The target is a phage protein from Lactobacillus johnsonii, or possibly one domain of it. The site is mostly helical and rich in acidic residues, with a short exposed loop beside a hydrophobic patch. The binder is an antibody Fv. All structures and binding effects described here were computed, and none was measured in a laboratory.

Target sequence: MTEQQKQVLTAIAGFMLSAAYKIDQIETENEEEKSDGVGMIVSGVTQLVERFGLDEDEMTAKAGIAIMLDTVFDNFDTEASNFMDKLRKNLKGEN

Starting design: VH: EVQLVESGGDLVKPGGSLKLSCAASGFTFDNYYMSWVRQTPDKRLEWVATILGKGGKTYYPDSVKGRFTISRDNAKNTLYLQMSSLKSEDSAMYYCARSPKKGTPYFHYWGQGTLVTVSA VL: DIVMTQSPSSLTVTAGEKVTMSCTSSQSEPGSNPPYMLITWYQQKPGQPPKVLIYWNRFRASGVPDRFTGSGSGTDFTLTISSVQAEDLAVYYCQNFYRGKWTFGGGTKLELK

The predicted pose of the binder on its target:
Amino acid sequence: MTEQQKQVLTAIAGFMLSAAYKIDQIETENEEEKSDGVGMIVSGVTQLVERFGLDEDEMTAKAGIAIMLDTVFDNFDTEASNFMDKLRKNLKGEN
Amino acid sequence: EVQLVESGGDLVKPGGSLKLSCAASGFTFDNYYMSWVRQTPDKRLEWVATILGKGGKTYYPDSVKGRFTISRDNAKNTLYLQMSSLKSEDSAMYYCARSPKKGTPYFHYWGQGTLVTVSA
Amino acid sequence: DIVMTQSPSSLTVTAGEKVTMSCTSSQSEPGSNPPYMLITWYQQKPGQPPKVLIYWNRFRASGVPDRFTGSGSGTDFTLTISSVQAEDLAVYYCQNFYRGKWTFGGGTKLELK
């Protein structure tokens, strides 16, 4: 398999992983159906990686923007919450 | 910094009741599913309950369904576990746990636990 | 219900050795349609709560060293430590998420000689 063919498959696997990530973030009362869909996609990605020897770091980078943006939001939310907690403690004299 | 602090563990007799609490800080509480996971004296881990971020839908294994109730107060950033009809098999360290996002594939943050002992 | 079976129950190894441990699920069968399991691996050191190492079968959590590798599909999954370090002494648990239920394996204890 050519290097170009591996690059294309890696991009496809990265897109599949991004889709699984976005689906997993849907809050739903149908967690059974959601987990089936996410699991199906993750299993497919795993098989592509193992069968064709895809570079997982490259795949994750190509999945990148949705996963990366959500990580940034999580870090920001944590920092904002920590700041507000410190501010409340200072105003109450609980330092 | 994400912090989860459990409380309310105690020694109780079989058939008794107990309510556990978990105080959460460092994140927007109602954005996250919250769970209780217990570790028995033989070090086995068991999932106990999960509740959606906004509340409403709850999940339980058959071993506690009907006896335990998970709930949350999003205004107080607090998770609860109401336990009733306690059995010796329920003796464990009870951990409060949070998923990494609204998704539920794993328990990313854990508290230090609160000990429940059910003994005659 | 899904049962997660981990093996071996304990390992004693020399630092620097490669370690592999397994996690196998029972399927409720009638038809082998499909257990798309979402497997998480946890490390638990004495006196601490579990810490995530691997999520979604194979992806390392933030801050987890490259020596930890998750692999497998279907019902058979493995955690590999390519070169064991002293700080890796712990109990390792696998955990399945399937159709709204979380199920843990019994654990594999890793010790140094």

Numbering is sequential along each chain, without an antibody numbering scheme. Binder residues are marked heavy or light, and unmarked residues belong to the target.

## Step 1: light R58Y

Light R58, in CDR-L2, lay against T46 and formed salt bridges with E50 and E56. With tyrosine there, the design ranked worse than the start. No reliable pose emerged, so the new contacts are unknown, but a neutral ring probably could not replace a positive charge between glutamates.

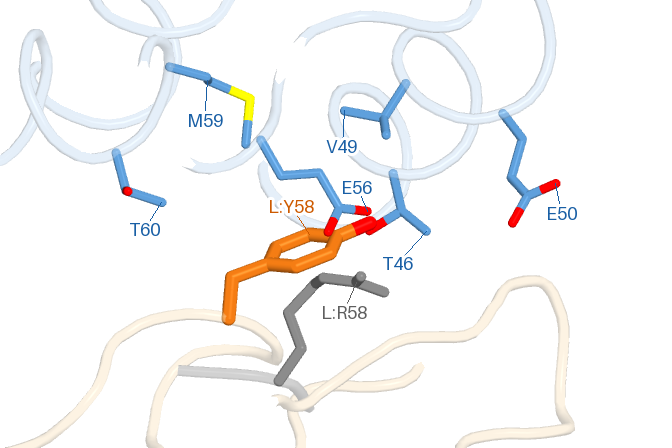
Light R58Y near T46, E50 and E56, with the old side chain gray, the new one orange and target residues blue. Dashes in these pictures mark polar contacts in a single prediction; the discussion ignores those that don't recur across predictions.

## Step 2: light L38I

In CDR-L1, light L38 rested on V38, G39 and V42. Isoleucine left the ranking essentially unchanged and was not kept. It retained V38 and G39 but lost V42, while light N57 gained a hydrogen bond to T46. Either aliphatic shape seemed acceptable against this nonpolar stretch of helix.

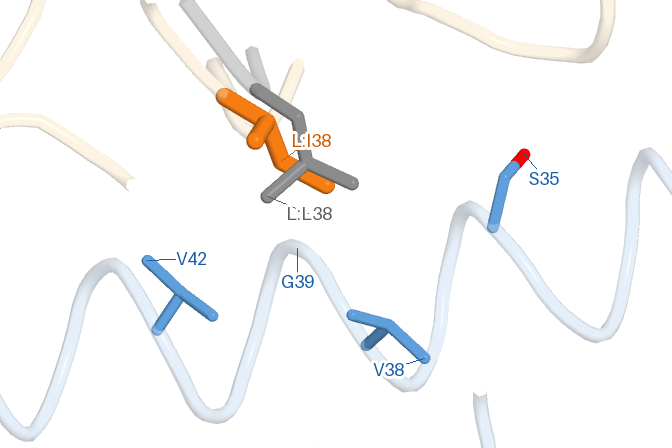
Light L38I beside V38, G39 and V42.

## Step 3: light F97Y

The ring of light F97, in CDR-L3, sat against S35. Tyrosine gave a better predicted binder, which became the best design so far. The ring stayed on S35, and the new hydroxyl hydrogen-bonded to E31. Heavy Y33 also gained a bond to K34, while heavy F27 lost its backbone bond to S81. The likely benefit was a donor added within reach of a carboxylate without sacrificing the ring's packing.

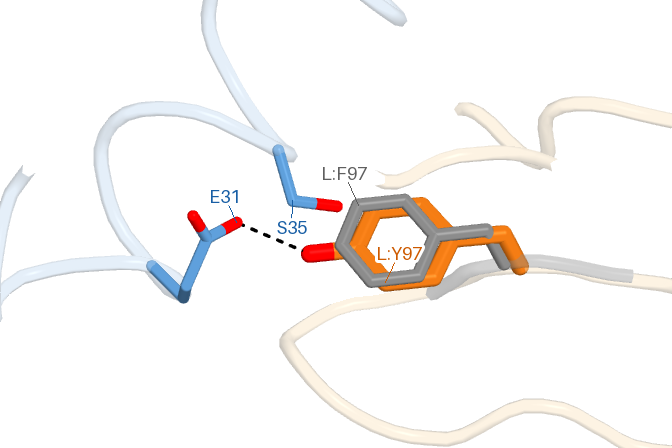
Light F97Y with E31 and S35.

## Step 4: heavy Y32F and light R99Y

Heavy Y32, in CDR-H1, hydrogen-bonded to D74. Light R99, in CDR-L3, touched E32, bonded to S35 through its backbone and formed a salt bridge with D36. Predicted affinity was lower with the pair, which was dropped. Heavy F32 had no stable contact, light Y99 merely leaned on E32 and D36, and light Y97 lost its bond to E31. Each substitution removed a polar partner for an aspartate, so either could have been responsible.

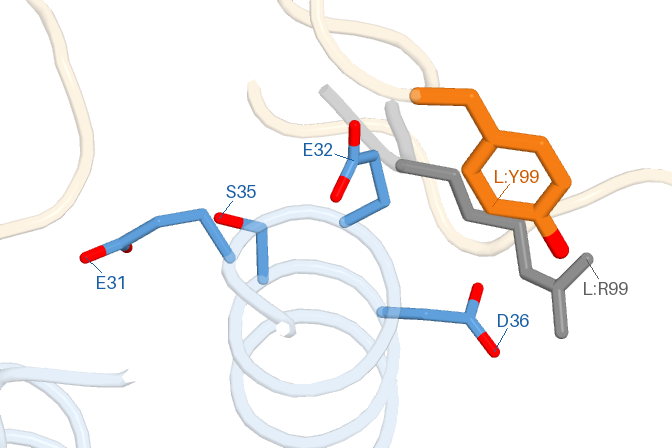
Light R99Y among E31, E32, S35 and D36.

## Step 5: heavy K102Y and light Y36E

Heavy K102, in CDR-H3, touched Q25 and made a backbone hydrogen bond to K34, while light Y36, in CDR-L1, covered G39, M40 and S43. The modelled interface deteriorated, and neither substitution was kept. The pose shifted, leaving heavy Y102 on Q25 and light E36 along G39, V42 and S43. Removing a positive charge and adding a negative one probably suited this acidic target poorly.

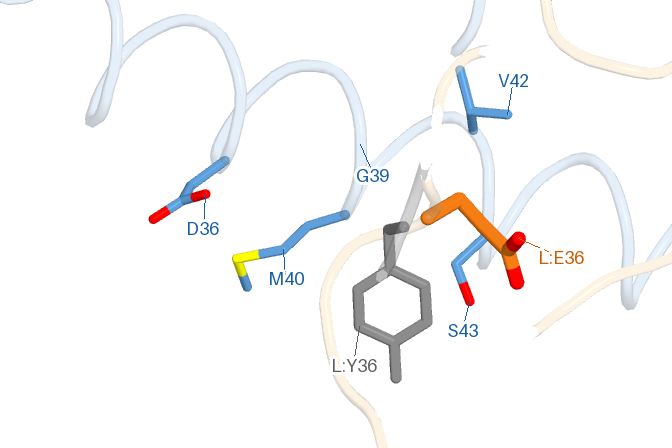
Light Y36E near D36, G39, M40 and S43.

## Step 6: heavy G55R

Heavy G55, in CDR-H2, had no persistent contact with the target. Arginine ranked about the same, so glycine stayed. The new residue lay against E27 and E29 and made a backbone hydrogen bond to E27, but formed no salt bridge. Simply placing a charge near exposed glutamates was apparently not enough.

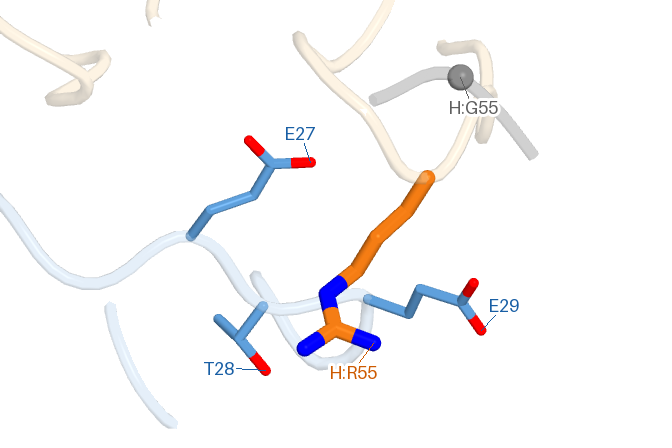
Heavy G55R beside E27, T28 and E29.

## Step 7: heavy Y33R and heavy T104K

Heavy Y33, in CDR-H1, lay against E27 and hydrogen-bonded to E31 and K34. Heavy T104, in CDR-H3, also bonded to E31. Together the substitutions made a poorer predicted binder and were set aside. Heavy R33 formed a salt bridge with E31, but heavy K104 only grazed Y21 and D24, and CDR-H2 lost contacts with E27. The added charge may not have repaid the loss of closely fitted hydrogen bonds.

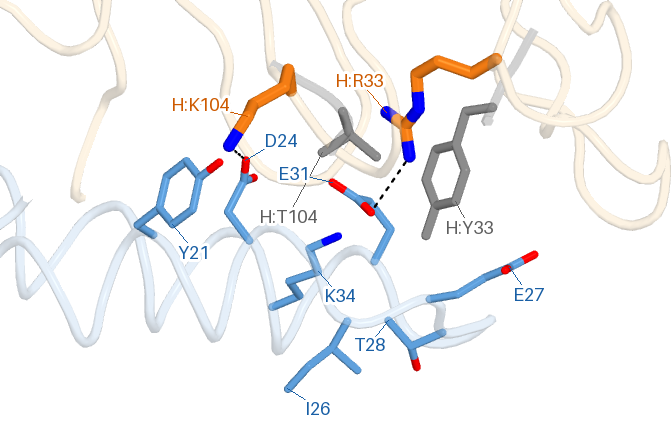
Heavy Y33R and heavy T104K with Y21, D24, E27, E31 and K34.

## Step 8: heavy T104I

Here heavy T104, which touched and hydrogen-bonded to E31, was changed alone. The predicted effect was neutral, and threonine was retained. Isoleucine, which is also beta-branched, kept the packing without the bond, suggesting that the hydroxyl contributed little in this pose.

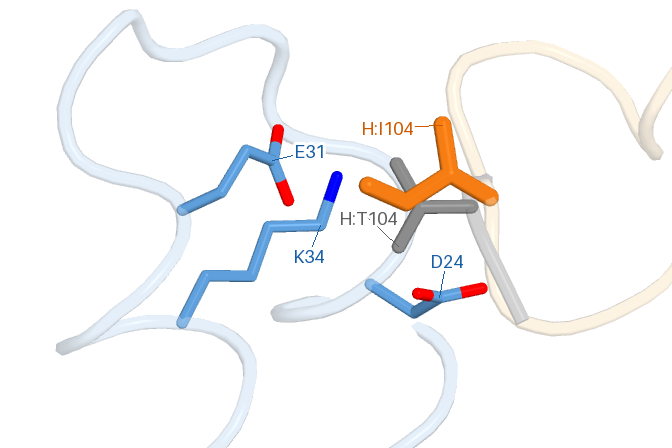
Heavy T104I near D24, E31 and K34.

## Step 9: heavy F27L and heavy Y106I

Heavy F27, in CDR-H1, only brushed D77 and S81, and heavy Y106, in CDR-H3, had no lasting target contact. The pair ranked better and was carried forward. Neither new residue engaged the target, although heavy K101 gained a salt bridge with D24 and heavy Y32 lost its bond to D74. The smaller side chains may have let the loops settle differently, but direct contacts do not explain the gain.

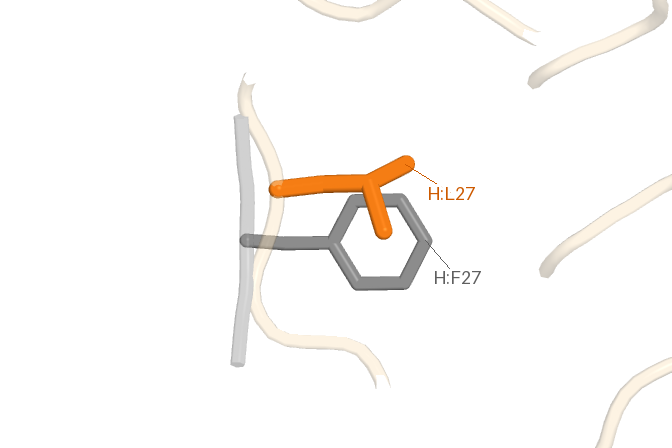
Heavy F27L, with the old binder laid onto the new pose and no target residue close enough to draw.

## Step 10: heavy G103K and light W56F

Heavy G103, in CDR-H3, made only glancing contact with D24 and Q25. Light W56, in CDR-L2, spread across L17, A20, Y21, D24, V38 and V42. Predicted affinity was far lower, and the pair was discarded. The complex could no longer be placed with confidence. Phenylalanine may have underfilled the hydrophobic patch, or lysine may have crowded the loop; this step could not separate the two.

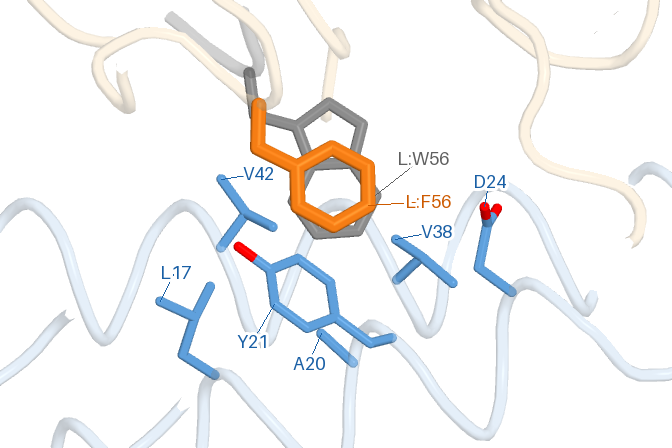
Light W56F against L17, A20, Y21, D24, V38 and V42.

## Step 11: heavy G103S and light F59Y

Heavy G103, at the edge of D24 and Q25, was changed together with light F59, a CDR-L2 residue resting on L17, M59 and T60. The modelled interface improved, giving a new best design so far. Heavy S103 hydrogen-bonded to the backbone of D24 and I26, and to K34 through both side chain and backbone. Light Y59 stayed on L17 and M59. Light Y36 gained bonds to the backbone of S35 and D36, while CDR-H2 let go of E27. The serine's bonds offer a plausible explanation, though neither substitution was tested alone.

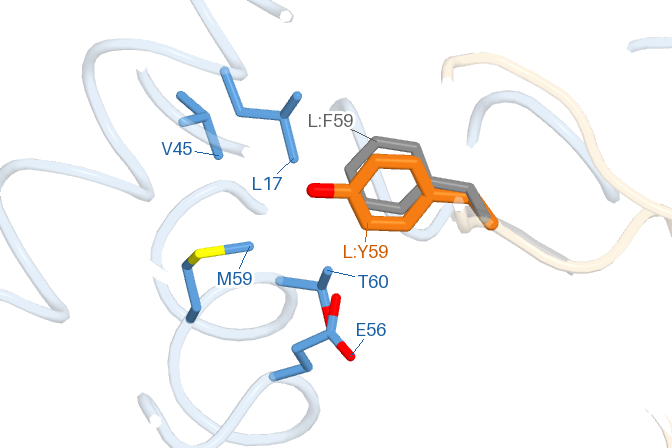
Light F59Y near L17, M59 and T60, with the old binder laid onto the new pose.

## Step 12: heavy G55R and heavy K102Y

In the best design so far, heavy G55 just reached E29, and heavy K102 now formed a salt bridge with E27. This combination ranked far worse and was not kept. In a shifted pose, heavy R55 touched E29, and heavy Y102 lay on Q25 and E27, hydrogen-bonding to the latter. The backbone bond to K34 passed from heavy S103 to heavy Y102. Since heavy G55R had been neutral earlier, losing the lysine was the likelier cause.

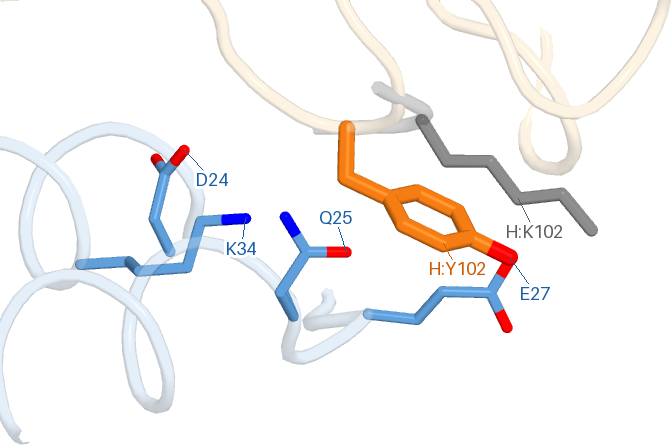
Heavy K102Y with D24, Q25, E27 and K34.

## Step 13: heavy K102Y and heavy T104P

Heavy K102 paired with E27, and heavy T104 by now touched and hydrogen-bonded to D24. Replacing both gave a far poorer predicted binder, so both stayed. Tyrosine again lay on Q25 and E27, proline scarcely reached E31, and heavy S103 lost its backbone bond to K34. Besides the missing charge, proline's rigid backbone may have distorted CDR-H3.

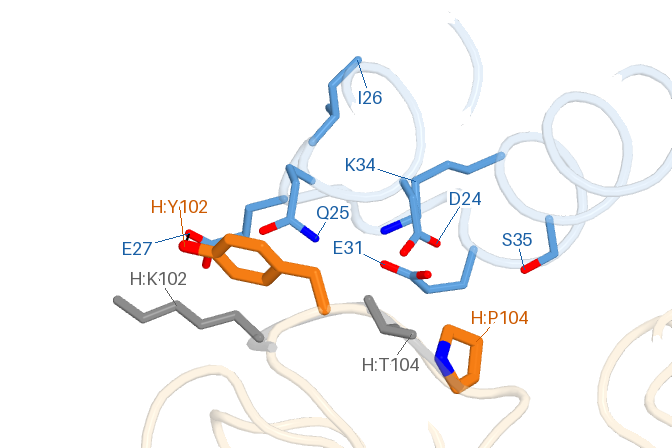
Heavy K102Y and heavy T104P near D24, Q25, E27, E31 and K34.

## Step 14: heavy T104P and light G100M

Heavy T104 was bonded to D24, whereas light G100, in CDR-L3, made no regular contact. The predicted effect was negative, and the pair was dropped. The pose moved, with proline against K34 and methionine against E31. Heavy Y59, in CDR-H2, left E31, and heavy S103 again lost its backbone bond to K34. The new nonpolar contacts with charged residues were probably poor compensation.

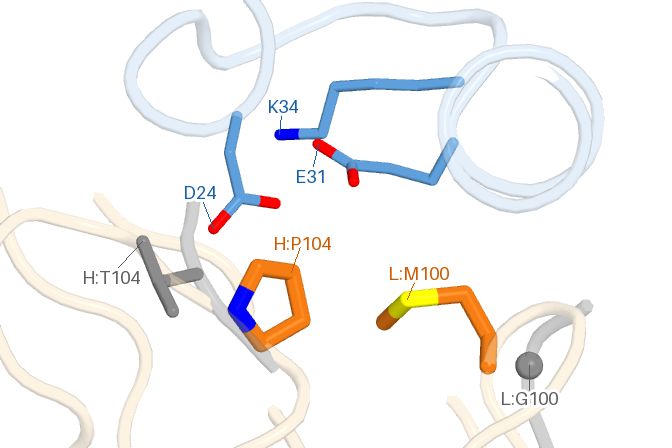
Heavy T104P and light G100M with D24, E31 and K34.

## Step 15: heavy K102Y and light G100M

This step combined changes at heavy K102, the partner of E27, and light G100, which stood clear of the target. Predicted affinity was lower, and neither was adopted. Tyrosine settled on Q25 and E27, and methionine on E31. The shifted pose let heavy R98 form a salt bridge with D74, but this apparently did not offset what CDR-H3 lost at E27 and D24.

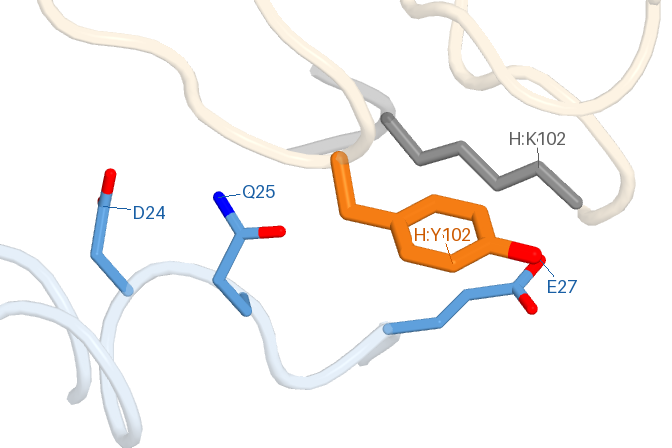
Heavy K102Y beside D24, Q25 and E27.

## Step 16: heavy K102Y

Heavy K102, with its salt bridge to E27, was now replaced alone. The modelled interface deteriorated sharply, so lysine remained. Tyrosine hydrogen-bonded to E27 and took over the backbone bond to K34 from heavy S103, while light Y36 lost its bonds to the backbone of S35 and D36. This substitution was thus enough to cause a large loss, probably through both the missing charge and the disturbance of other contacts. The contacts do not clearly show why the loss was smaller alongside light G100M.

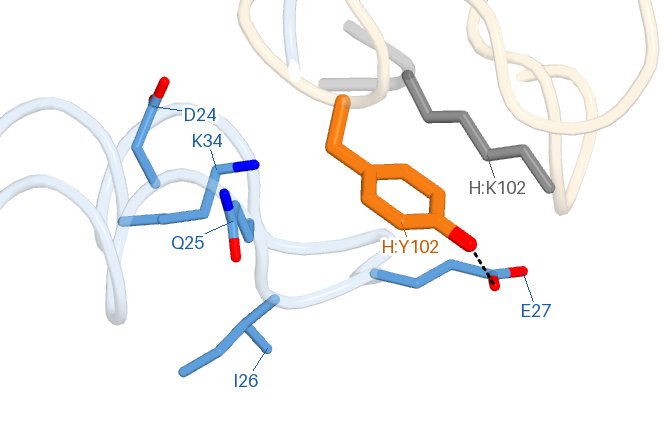
Heavy K102Y among D24, Q25, I26, E27 and K34.

## Step 17: heavy K101F and heavy T104H

Within CDR-H3, heavy K101 lay against F73 and heavy T104 bonded to D24. The design ranked worse with these substitutions, which were left behind. Phenylalanine moved onto Y21 and D24, while histidine bonded to S35 and touched G39. As the pose shifted, heavy Y33 and heavy Y59 lost their packing against E31. The rings may have been too bulky for the loop's previous fit.

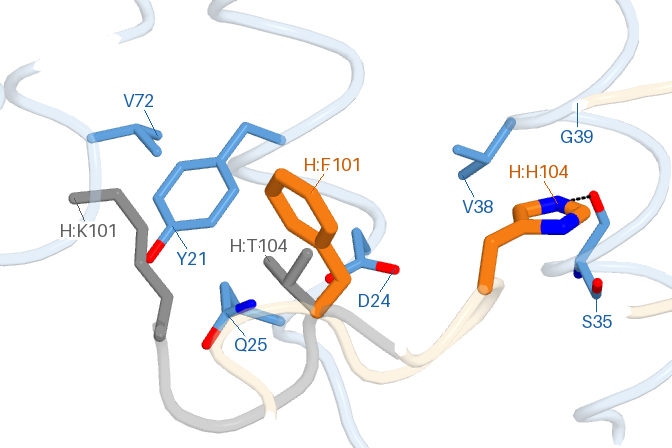
Heavy K101F and heavy T104H near Y21, D24, S35 and G39, with the old binder laid onto the new pose.

## Step 18: heavy Y33W and light A61Y

Heavy Y33 both touched and hydrogen-bonded to E31, while light A61, in CDR-L2, had no stable target contact. The predicted effect was strongly negative, and the pair was rejected. Tryptophan kept the packing but lost the bond, and light Y61 only skimmed F73 and D74. The missing hydroxyl may have mattered, but these modest contact changes do not explain so large a loss.

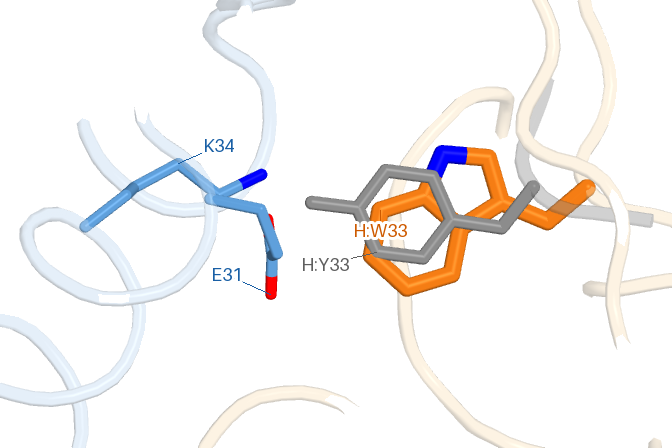
Heavy Y33W with E31 and K34.

## The overall best design

The design from step 11 was the overall best. It carried heavy F27L, G103S and Y106I with light F59Y and F97Y, ranked far better than the start, and had a confidently predicted interface.

Final design: VH: EVQLVESGGDLVKPGGSLKLSCAASGLTFDNYYMSWVRQTPDKRLEWVATILGKGGKTYYPDSVKGRFTISRDNAKNTLYLQMSSLKSEDSAMYYCARSPKKSTPIFHYWGQGTLVTVSA VL: DIVMTQSPSSLTVTAGEKVTMSCTSSQSEPGSNPPYMLITWYQQKPGQPPKVLIYWNRYRASGVPDRFTGSGSGTDFTLTISSVQAEDLAVYYCQNYYRGKWTFGGGTKLELK

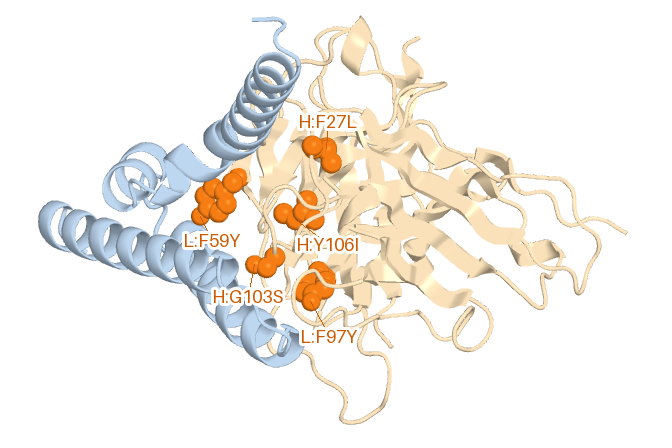
The final complex, with the target pale blue, the binder pale orange and side chains that differ from the start as orange spheres.

## What this target wants

The predictions favor positive charges that pair directly with acidic residues: light R58 with E50 and E56, heavy K102 with E27 and, less certainly, light R99 with D36. They also favor tyrosine hydroxyls directed at E31, from light Y97 and probably heavy Y33. A small polar residue at heavy 103 appears to suit the backbone around D24 and I26, though that evidence comes from a paired change.

On the nonpolar surface, the favored design has light W56 spanning the patch from L17 to V42, an aromatic ring at light 59 against L17 and M59, and light Y36 over G39 and M40. Leucine and isoleucine served about equally at light 38.

The predictions argue most directly against tyrosine in place of light R58 or heavy K102. Paired changes also caution against shrinking light W56, making light 36 acidic, or putting proline or extra bulk into CDR-H3. Added positive charge was not enough in itself; the best predicted binder combined well-placed charges with closely fitted hydrogen bonds and broad aromatic packing.